# Designing a minibinder against Funneliformis 8164_t:CDS:1

The target is 8164_t:CDS:1 from Funneliformis, possibly a single domain of that protein.

Target sequence: MLEILEDDEYYDITIEVELISKWIDKLETTDKIAASYDFNLLISLRGRLPGHLFHEVCGDKFPTVSIIKVKGSDEILGGYNPIAWSSGIFSSYDRTRESFIFSFKDNDISNHILSRVMNEQRATYNRNDYGPTFGYSDLTISQNYGNKCIMSDYEKPIRETKDRFDIEVCEIFLLTKIDAD

Starting binder sequence: MEEERRARVQKLLEEKDRAEKIAKKEYKKLKKENASPEALKKFEKRLSEMQDAYFDLFNFLEQ

Predicted structure:
């Protein structure tokens, strides 16, 4: 069960899972899903996500979807990472062509942004003191540095502002594919 | 000019890479010399601040 928003409507939760699944499989919104994904909760925290906790729990697990409810806003931000998260005190980037970030606004699933990776060499940013971070700054989750969205390595911005934001709720899921046979 | 801005960003990334390579060598030396936990923590804090400073400069140039 996805726990994205306390005030979220039931159909929004169901649609978000199906929509994200279609994005992973590169299907149109009108296409029938040939397979579905189970979203298995790894982390659910209110307020903040320490980077060391994120890497301890999620570091060797893939694929993952990270969901961030922005405090004081209707925004839900997120990212899909198909590969394991690296760790270490030195920054590094991992490569994939299949990662994407996204946002939903005003609890309205039709008001969404999908932003796929453009510079695959900087698909994810990895450091022990950072949470799930995509691109150089496209979606940055860091307790100490601050949370931001500034387009750099992904095809479009997922927020209208470059201002720092606070997290109301963070949930991270491990995805397992369910074949339809 | 956009070309000039791209050149500044590229130079910044090259400077960051050089600084990180120097820091990696320093870290290896500290470990080899069995530096105290306090010295290692101080190094890690300085490293984090350096990496965040480059992150800020990059974001400023991309505005």
């Amino acid at each position: 069960m996805l726990e994205i928003l306390e005030d979220d409507e039931y159909y929004d939760i169901t649609i978000e899972v199906e929509l994200i699944s279609k994005w992973i499989d590169k299907l149109e919104t009108t296409d029938k899903i040939a397979a579905s994904y189970d979203f298995n909760l790894l982390i659910s925290l209110r307020g903040r996500l320490p980077g060391h906790l994120f890497h301890e729990v999620c570091g060797d697990k893939f694929p993952t979807v990270s969901i961030i409810k922005v405090k004081g806003s209707d925004e839900i931000l997120g990212g899909y990472n198909p590969i394991a998260w690296s760790s270490g005190i030195f920054s590094s980037y991992d490569r994939t062509r299949e990662s994407f970030i996204f946002s939903f606004k005003d609890n309205d699933i039709s008001n969404h942004i999908l932003s796929r990776v453009m510079n695959e060499q900087r698909a994810t940013y990895n450091r022990n003191d950072y949470g799930p971070t995509f691109g150089y700054s496209d979606l940055t989750i860091s307790q100490n540095y601050g949370n931001k969205c500034i387009m750099s390595d992904y095809e479009k911005p997922i927020r209208e502002t470059k201002d720092r934001f606070d997290i109301e709720v963070c949930e991270i899921f491990l995805l397992t594919k369910i074949d339809a046979d | 000019m956009e070309e000039e801005r791209r050149a500044r960003v590229q130079k910044l990334l090259e400077e960051k890479d050089r600084a990180e390579k120097i820091a990696k060598k320093e870290y290896k030396k500290l470990k080899k010399e069995n530096a105290s936990p306090e010295a290692l923590k101080k190094f890690e804090k300085r490293l984090s601040e350096m990496q965040d400073a480059y992150f800020d400069l990059f974001n400023f140039l991309e505005q």

Every structure here is computed, and every binding outcome is inferred from those models rather than measured.

## The C-terminal end of helix 2

We begin with the mutation E62S, near the end of the binder's second helix, and predicted binding is essentially unchanged. The glutamate only grazes the target's K162, and so does the serine. Opposite charges look promising on paper, but this pair seems too loosely engaged to matter. The starting design remains the running best.

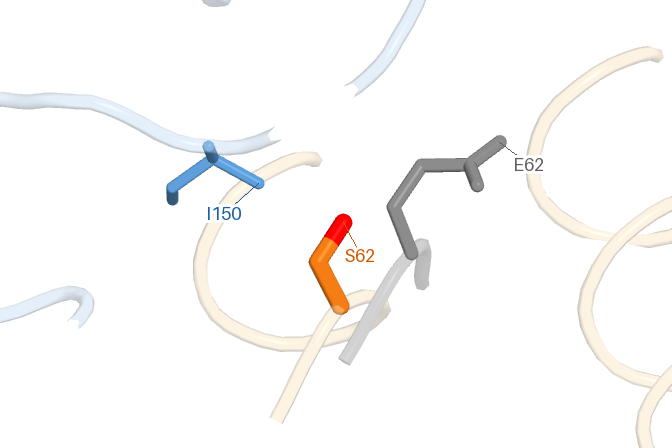
E62S near the target's I150, with the old side chain in gray, the new one in orange and target residues in blue. In every panel, a dashed line is a polar contact in that particular model; only those that persist from model to model count as bonds in the text.

Two positions back, we try F60E, and predicted affinity falls sharply. The binder's F60 has no lasting contact with the target, yet with glutamate there the model cannot place the binder reliably. The contacts do not explain this. Perhaps the ring helps hold the binder's own fold together, a job a charged side chain would do poorly.

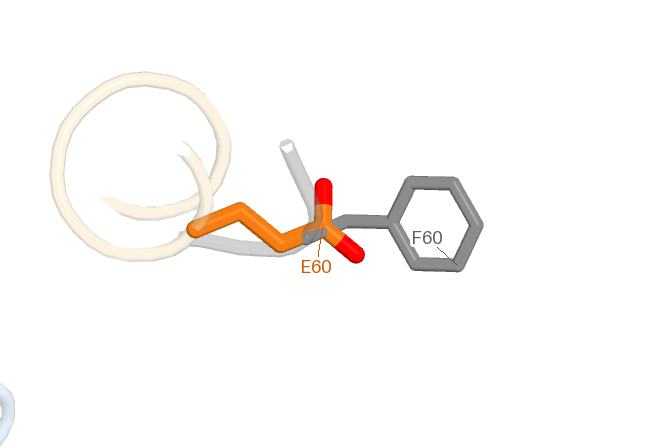
F60E, with the variant laid onto the earlier design's pose and no target residue close enough to draw.

## The I89–F90 loop and the tyrosine cluster

Next is F43Y, on helix 2, which scores far below the running best. The binder's F43 rests against F90 in a target loop, and the tyrosine variant has no dependable binding geometry. The only addition is a hydroxyl, which may be costly to accommodate in such a nonpolar spot without a hydrogen-bond partner.

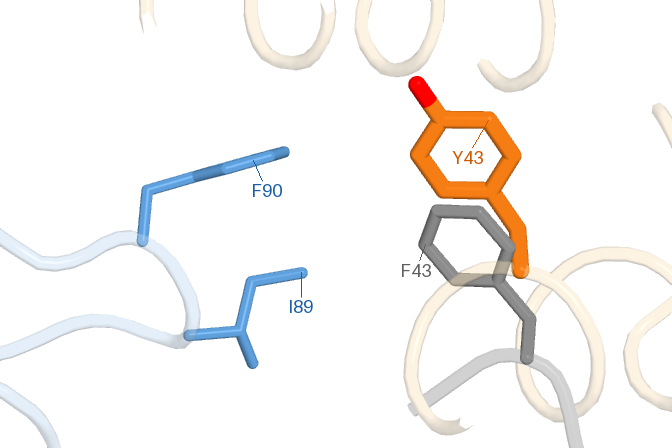
F43Y beside the target's I89 and F90.

Farther along that helix, F55M improves predicted binding. The phenylalanine sits among the target's Y125, Y136 and Y145. Methionine keeps those neighbors, also reaches the target's Y130, and comes with a backbone hydrogen bond to Y145. A plausible reading is that a flexible hydrophobic chain settles between these rings more easily than another rigid ring does. We carry F55M forward.

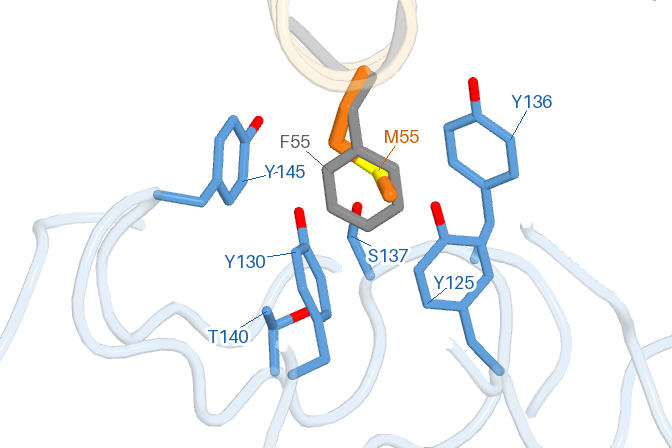
F55M among the target's Y125, Y130, Y136 and Y145.

Now take Y27R on helix 1 together with D52E on helix 2. The predicted effect is strongly negative. In the running best, Y27 lies against the target's I89 and F90, while D52 forms a salt bridge with the target's R127, hydrogen-bonds to its Y130 and touches its Y145. The variant finds no trustworthy placement. Arginine brings charge to a nonpolar patch, and glutamate's extra length could misalign a polar network, but we cannot separate the two.

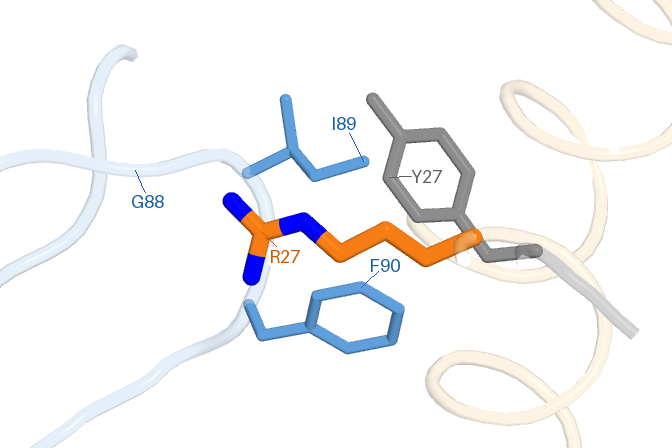
Y27R near the target's G88, I89 and F90, with the variant laid onto the earlier design's pose.

## Helix 1 beside Y136 and S91

With K16L, on helix 1, predicted binding is greatly reduced. The lysine only brushes the target's Y136, so you might expect leucine to make a better partner for that ring. Instead, the model no longer settles on a convincing complex. So faint a contact hardly accounts for the loss, though the position may need a polar tip.

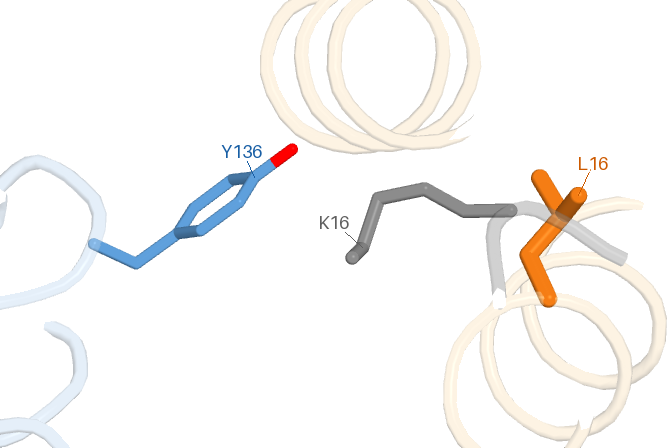
K16L next to the target's Y136.

One turn along, E20I also lands far below the running best in the predictions. The glutamate hydrogen-bonds to the target's S91, which an isoleucine side chain cannot do, and I20 makes no stable contact. Elsewhere, the binder's Q51 gains a hydrogen bond to the backbone of S91 and its Y54 meets the target's Y136, but its F43 leaves the target's F90. The glutamate may therefore help keep the binder in register with this loop.

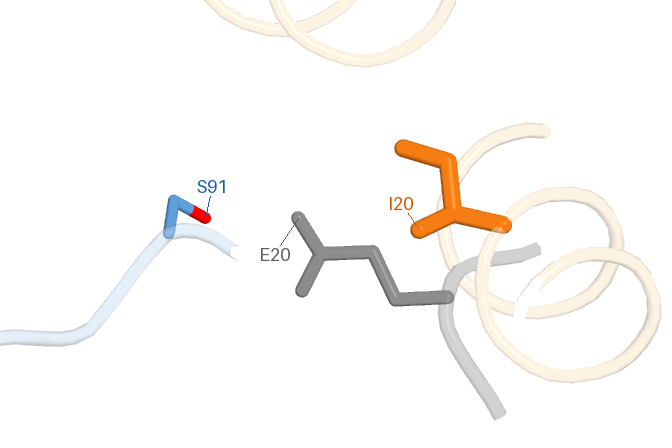
E20I next to the target's S91.

## Helix 2 along the charged and aromatic surface

Back on helix 2, we try N59E, and predicted affinity rises. In the running best, the asparagine hydrogen-bonds to the target's S137 and Y145 and leans on its I150. Glutamate keeps the I150 contact and trades those hydrogen bonds for salt bridges with the target's K148 and R164. The binder's D56 now pairs with R164 too, and its F58 reaches the target's S137. A longer, negative side chain appears well matched to this basic patch, and N59E joins F55M in the running best.

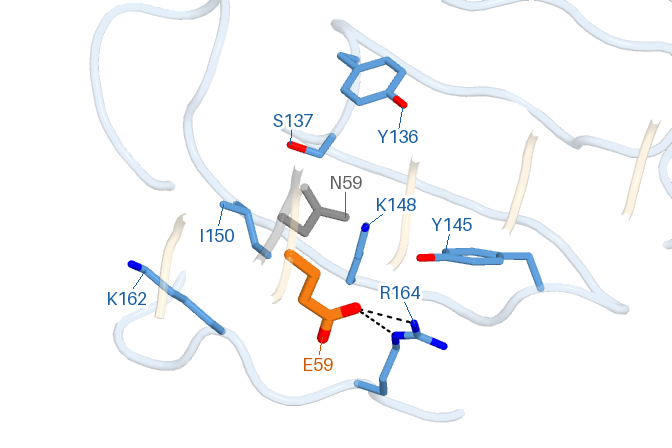
N59E with the target's S137, Y145, K148, I150 and R164.

The next variant combines L47Q with M55F, both on helix 2, and its predicted binding is far weaker. Beforehand, L47 nestles against the target's I89 and F90, and M55 fills the target's tyrosine cluster. Afterward, the binder's placement is too uncertain to read contacts from. M55F undoes an earlier gain, but the starting design docks with that phenylalanine, so the polar glutamine is also a reasonable suspect. This variant cannot apportion the blame.

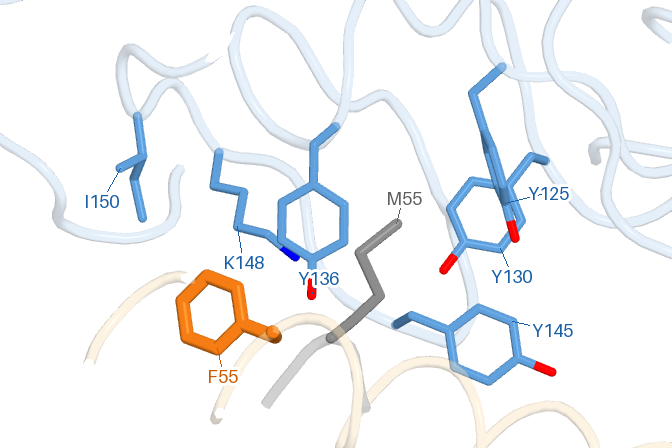
M55F among the target's Y125, Y130, Y136 and Y145.

Pairing Q51F with E59K, on the same helix, reduces predicted binding. Q51 hydrogen-bonds to the target's R127, whereas phenylalanine simply lies against that arginine and the target's Y130 and Y145. At position 59, lysine loses the salt bridges to the target's K148 and R164 and only skims R164, as we might expect of like charges. The binder shifts, and its D52 gives up its bonds to R127 and Y130. New contacts from the start of helix 1 evidently do not compensate. Either mutation, or both, could be responsible.

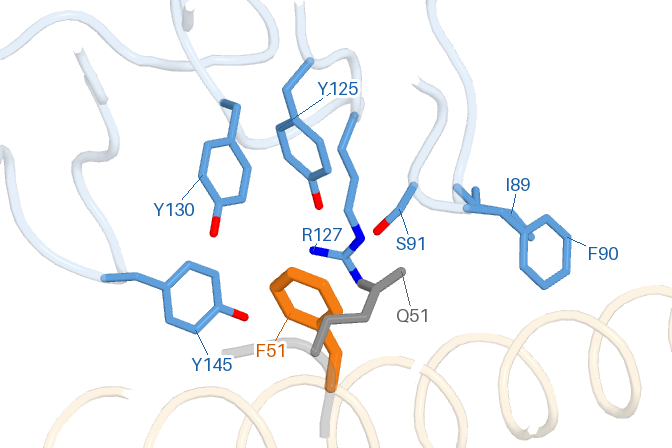
Q51F with the target's R127, Y130 and Y145.

## Helix 1 facing F90, S91 and Y136

On helix 1 we now make K16Q and A23M together, and the variant scores above the running best. K16, which by this stage rests on the target's Y136, gives way to a glutamine that keeps the contact and adds a hydrogen bond. Position 23 only grazes the target's F90, as alanine or as methionine. The binder's E20 engages the target's S91 more closely, including its backbone, while the binder's D52 loses its hydrogen bond to the target's Y130. Glutamine offers the more visible explanation, but neither mutation is tested alone. Both are carried forward.

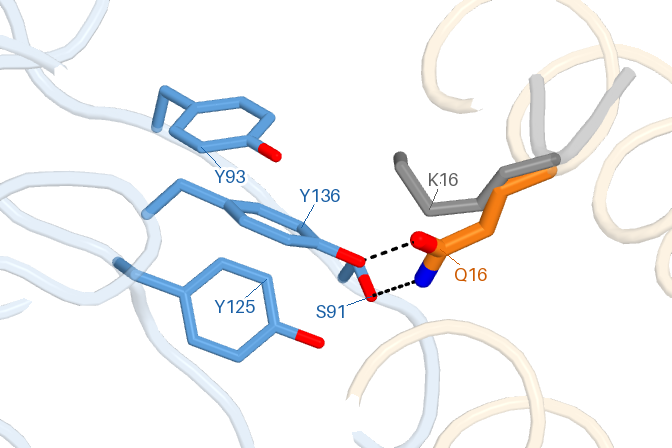
K16Q with the target's S91, Y93, Y125 and Y136.

At the same position, Q16F has a negative predicted effect. The hydrogen bond and close contact with the target's Y136 disappear, and the phenylalanine only brushes the target's S91 and R127. The binder moves, with its Q51 and D52 losing their bonds to R127 and its M55 leaving the target's Y125. Leucine and phenylalanine have now both fared worse than the polar residues they replace, which suggests that position 16 needs a polar end more than hydrophobic bulk.

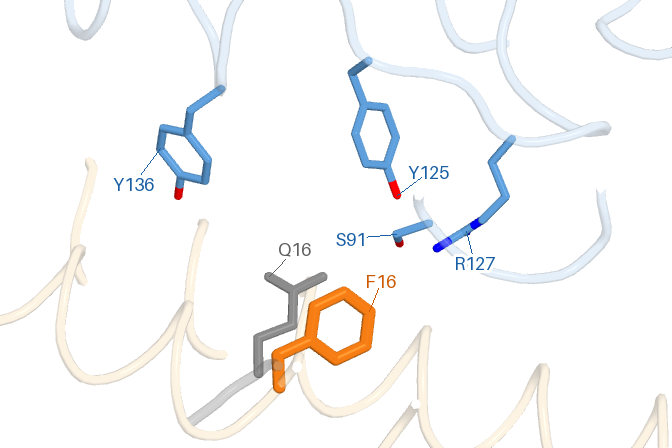
Q16F with the target's S91, Y125, R127 and Y136.

## Around I89, F90 and Y145

We try F43Y again, on the current running best, and predicted affinity drops steeply. Here F43 touches both I89 and F90 of the target, while the tyrosine holds on to neither. The binder's E20 loses its backbone hydrogen bond and close fit with the target's S91, and the binder's Q51 bonds to S91 instead of the backbone of the target's I89. Seeing the same result in two backgrounds strengthens the inference that the hydroxyl is unwelcome.

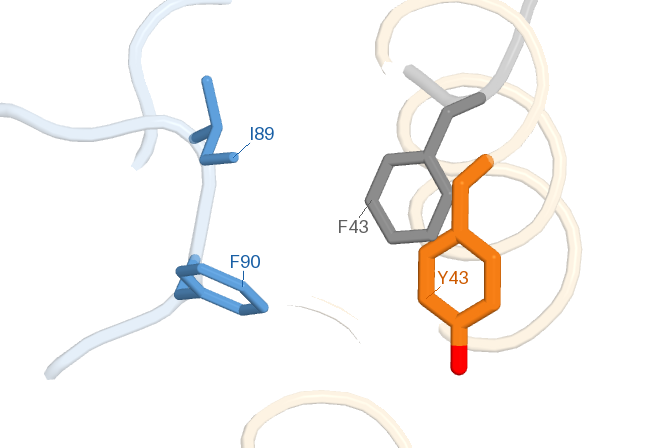
F43Y in the updated binder, beside the target's I89 and F90.

The charge reversal K24E, on helix 1, leaves predicted binding about where it is. Lysine and glutamate both lie against the target's F90. The contact probably uses the aliphatic stem they share, making the charge at the tip unimportant. The running best keeps K24.

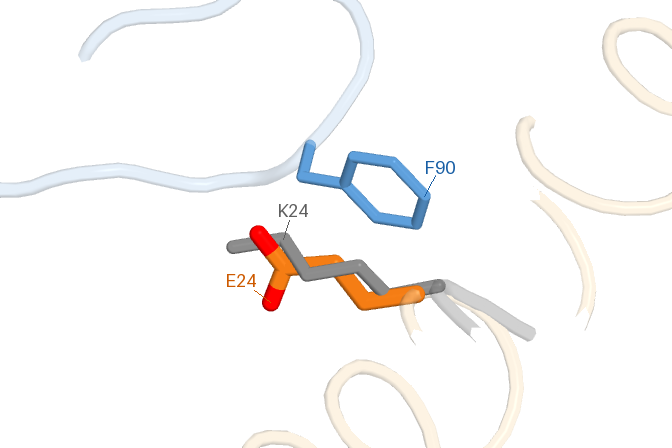
K24E against the target's F90.

For E44S with D56K, both on helix 2, the predicted effect is large and negative. E44 touches the target's I89, while D56 hydrogen-bonds to the target's Y145 and forms a salt bridge with its R164. Neither replacement keeps a steady contact. The binder's Q16 also leaves the target's Y136, and its Q51 loses the hydrogen bond to the target's R127. Serine may be too short, and lysine may be repelled by R164, but their separate effects are unknown.

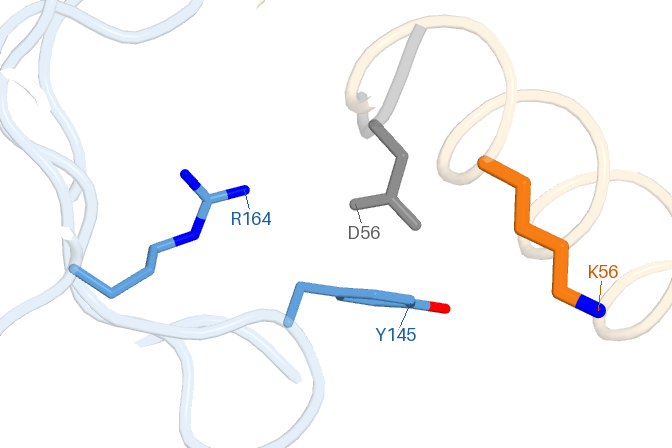
D56K near the target's Y145 and R164.

## What this target wants

The best design overall carries K16Q, A23M, F55M and N59E. Its predicted binding is far better than that of the starting design, and its interface is modelled with confidence.

Final binder sequence: MEEERRARVQKLLEEQDRAEKIMKKEYKKLKKENASPEALKKFEKRLSEMQDAYMDLFEFLEQ

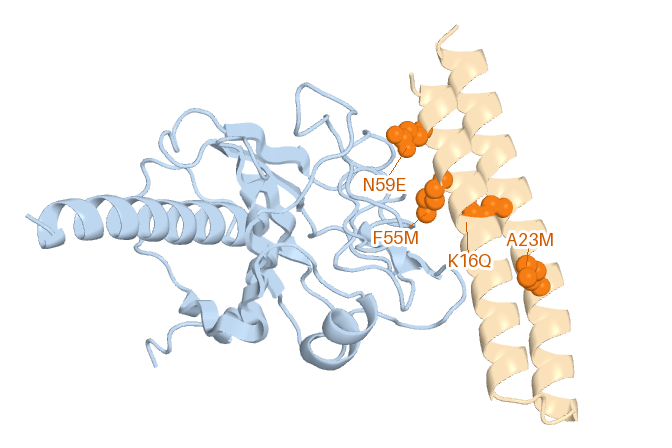
The whole final complex, with the target in pale blue, the binder in pale orange and the side chains that differ from the start as orange spheres.

The predictions favor hydrophobic cover for the target's I89 and F90, supplied by the binder's Y27, F43 and L47. The evidence is clearest for phenylalanine at 43, since the other two are changed only in pairs. For the target's tyrosine cluster, they prefer flexible methionine to phenylalanine at binder position 55, with the binder's L13 and F58 also resting on Y136.

Around these patches, the predictions favor polar partners: the binder's Q16 for the target's Y136, E20 for S91, and Q51 and D52 for R127. The target's K148 and R164 call for negative charge, best supported by glutamate at binder position 59, with the binder's D56 also pairing with R164.

Binder positions 24 and 62 tolerate the mutations tried. The predictions argue against hydrophobic replacements at 16 and 20, tyrosine at 43 and, less conclusively, lysine at 56 or 59. They also disfavor glutamate at 60, so even a residue that makes no steady contact with the target may be worth keeping.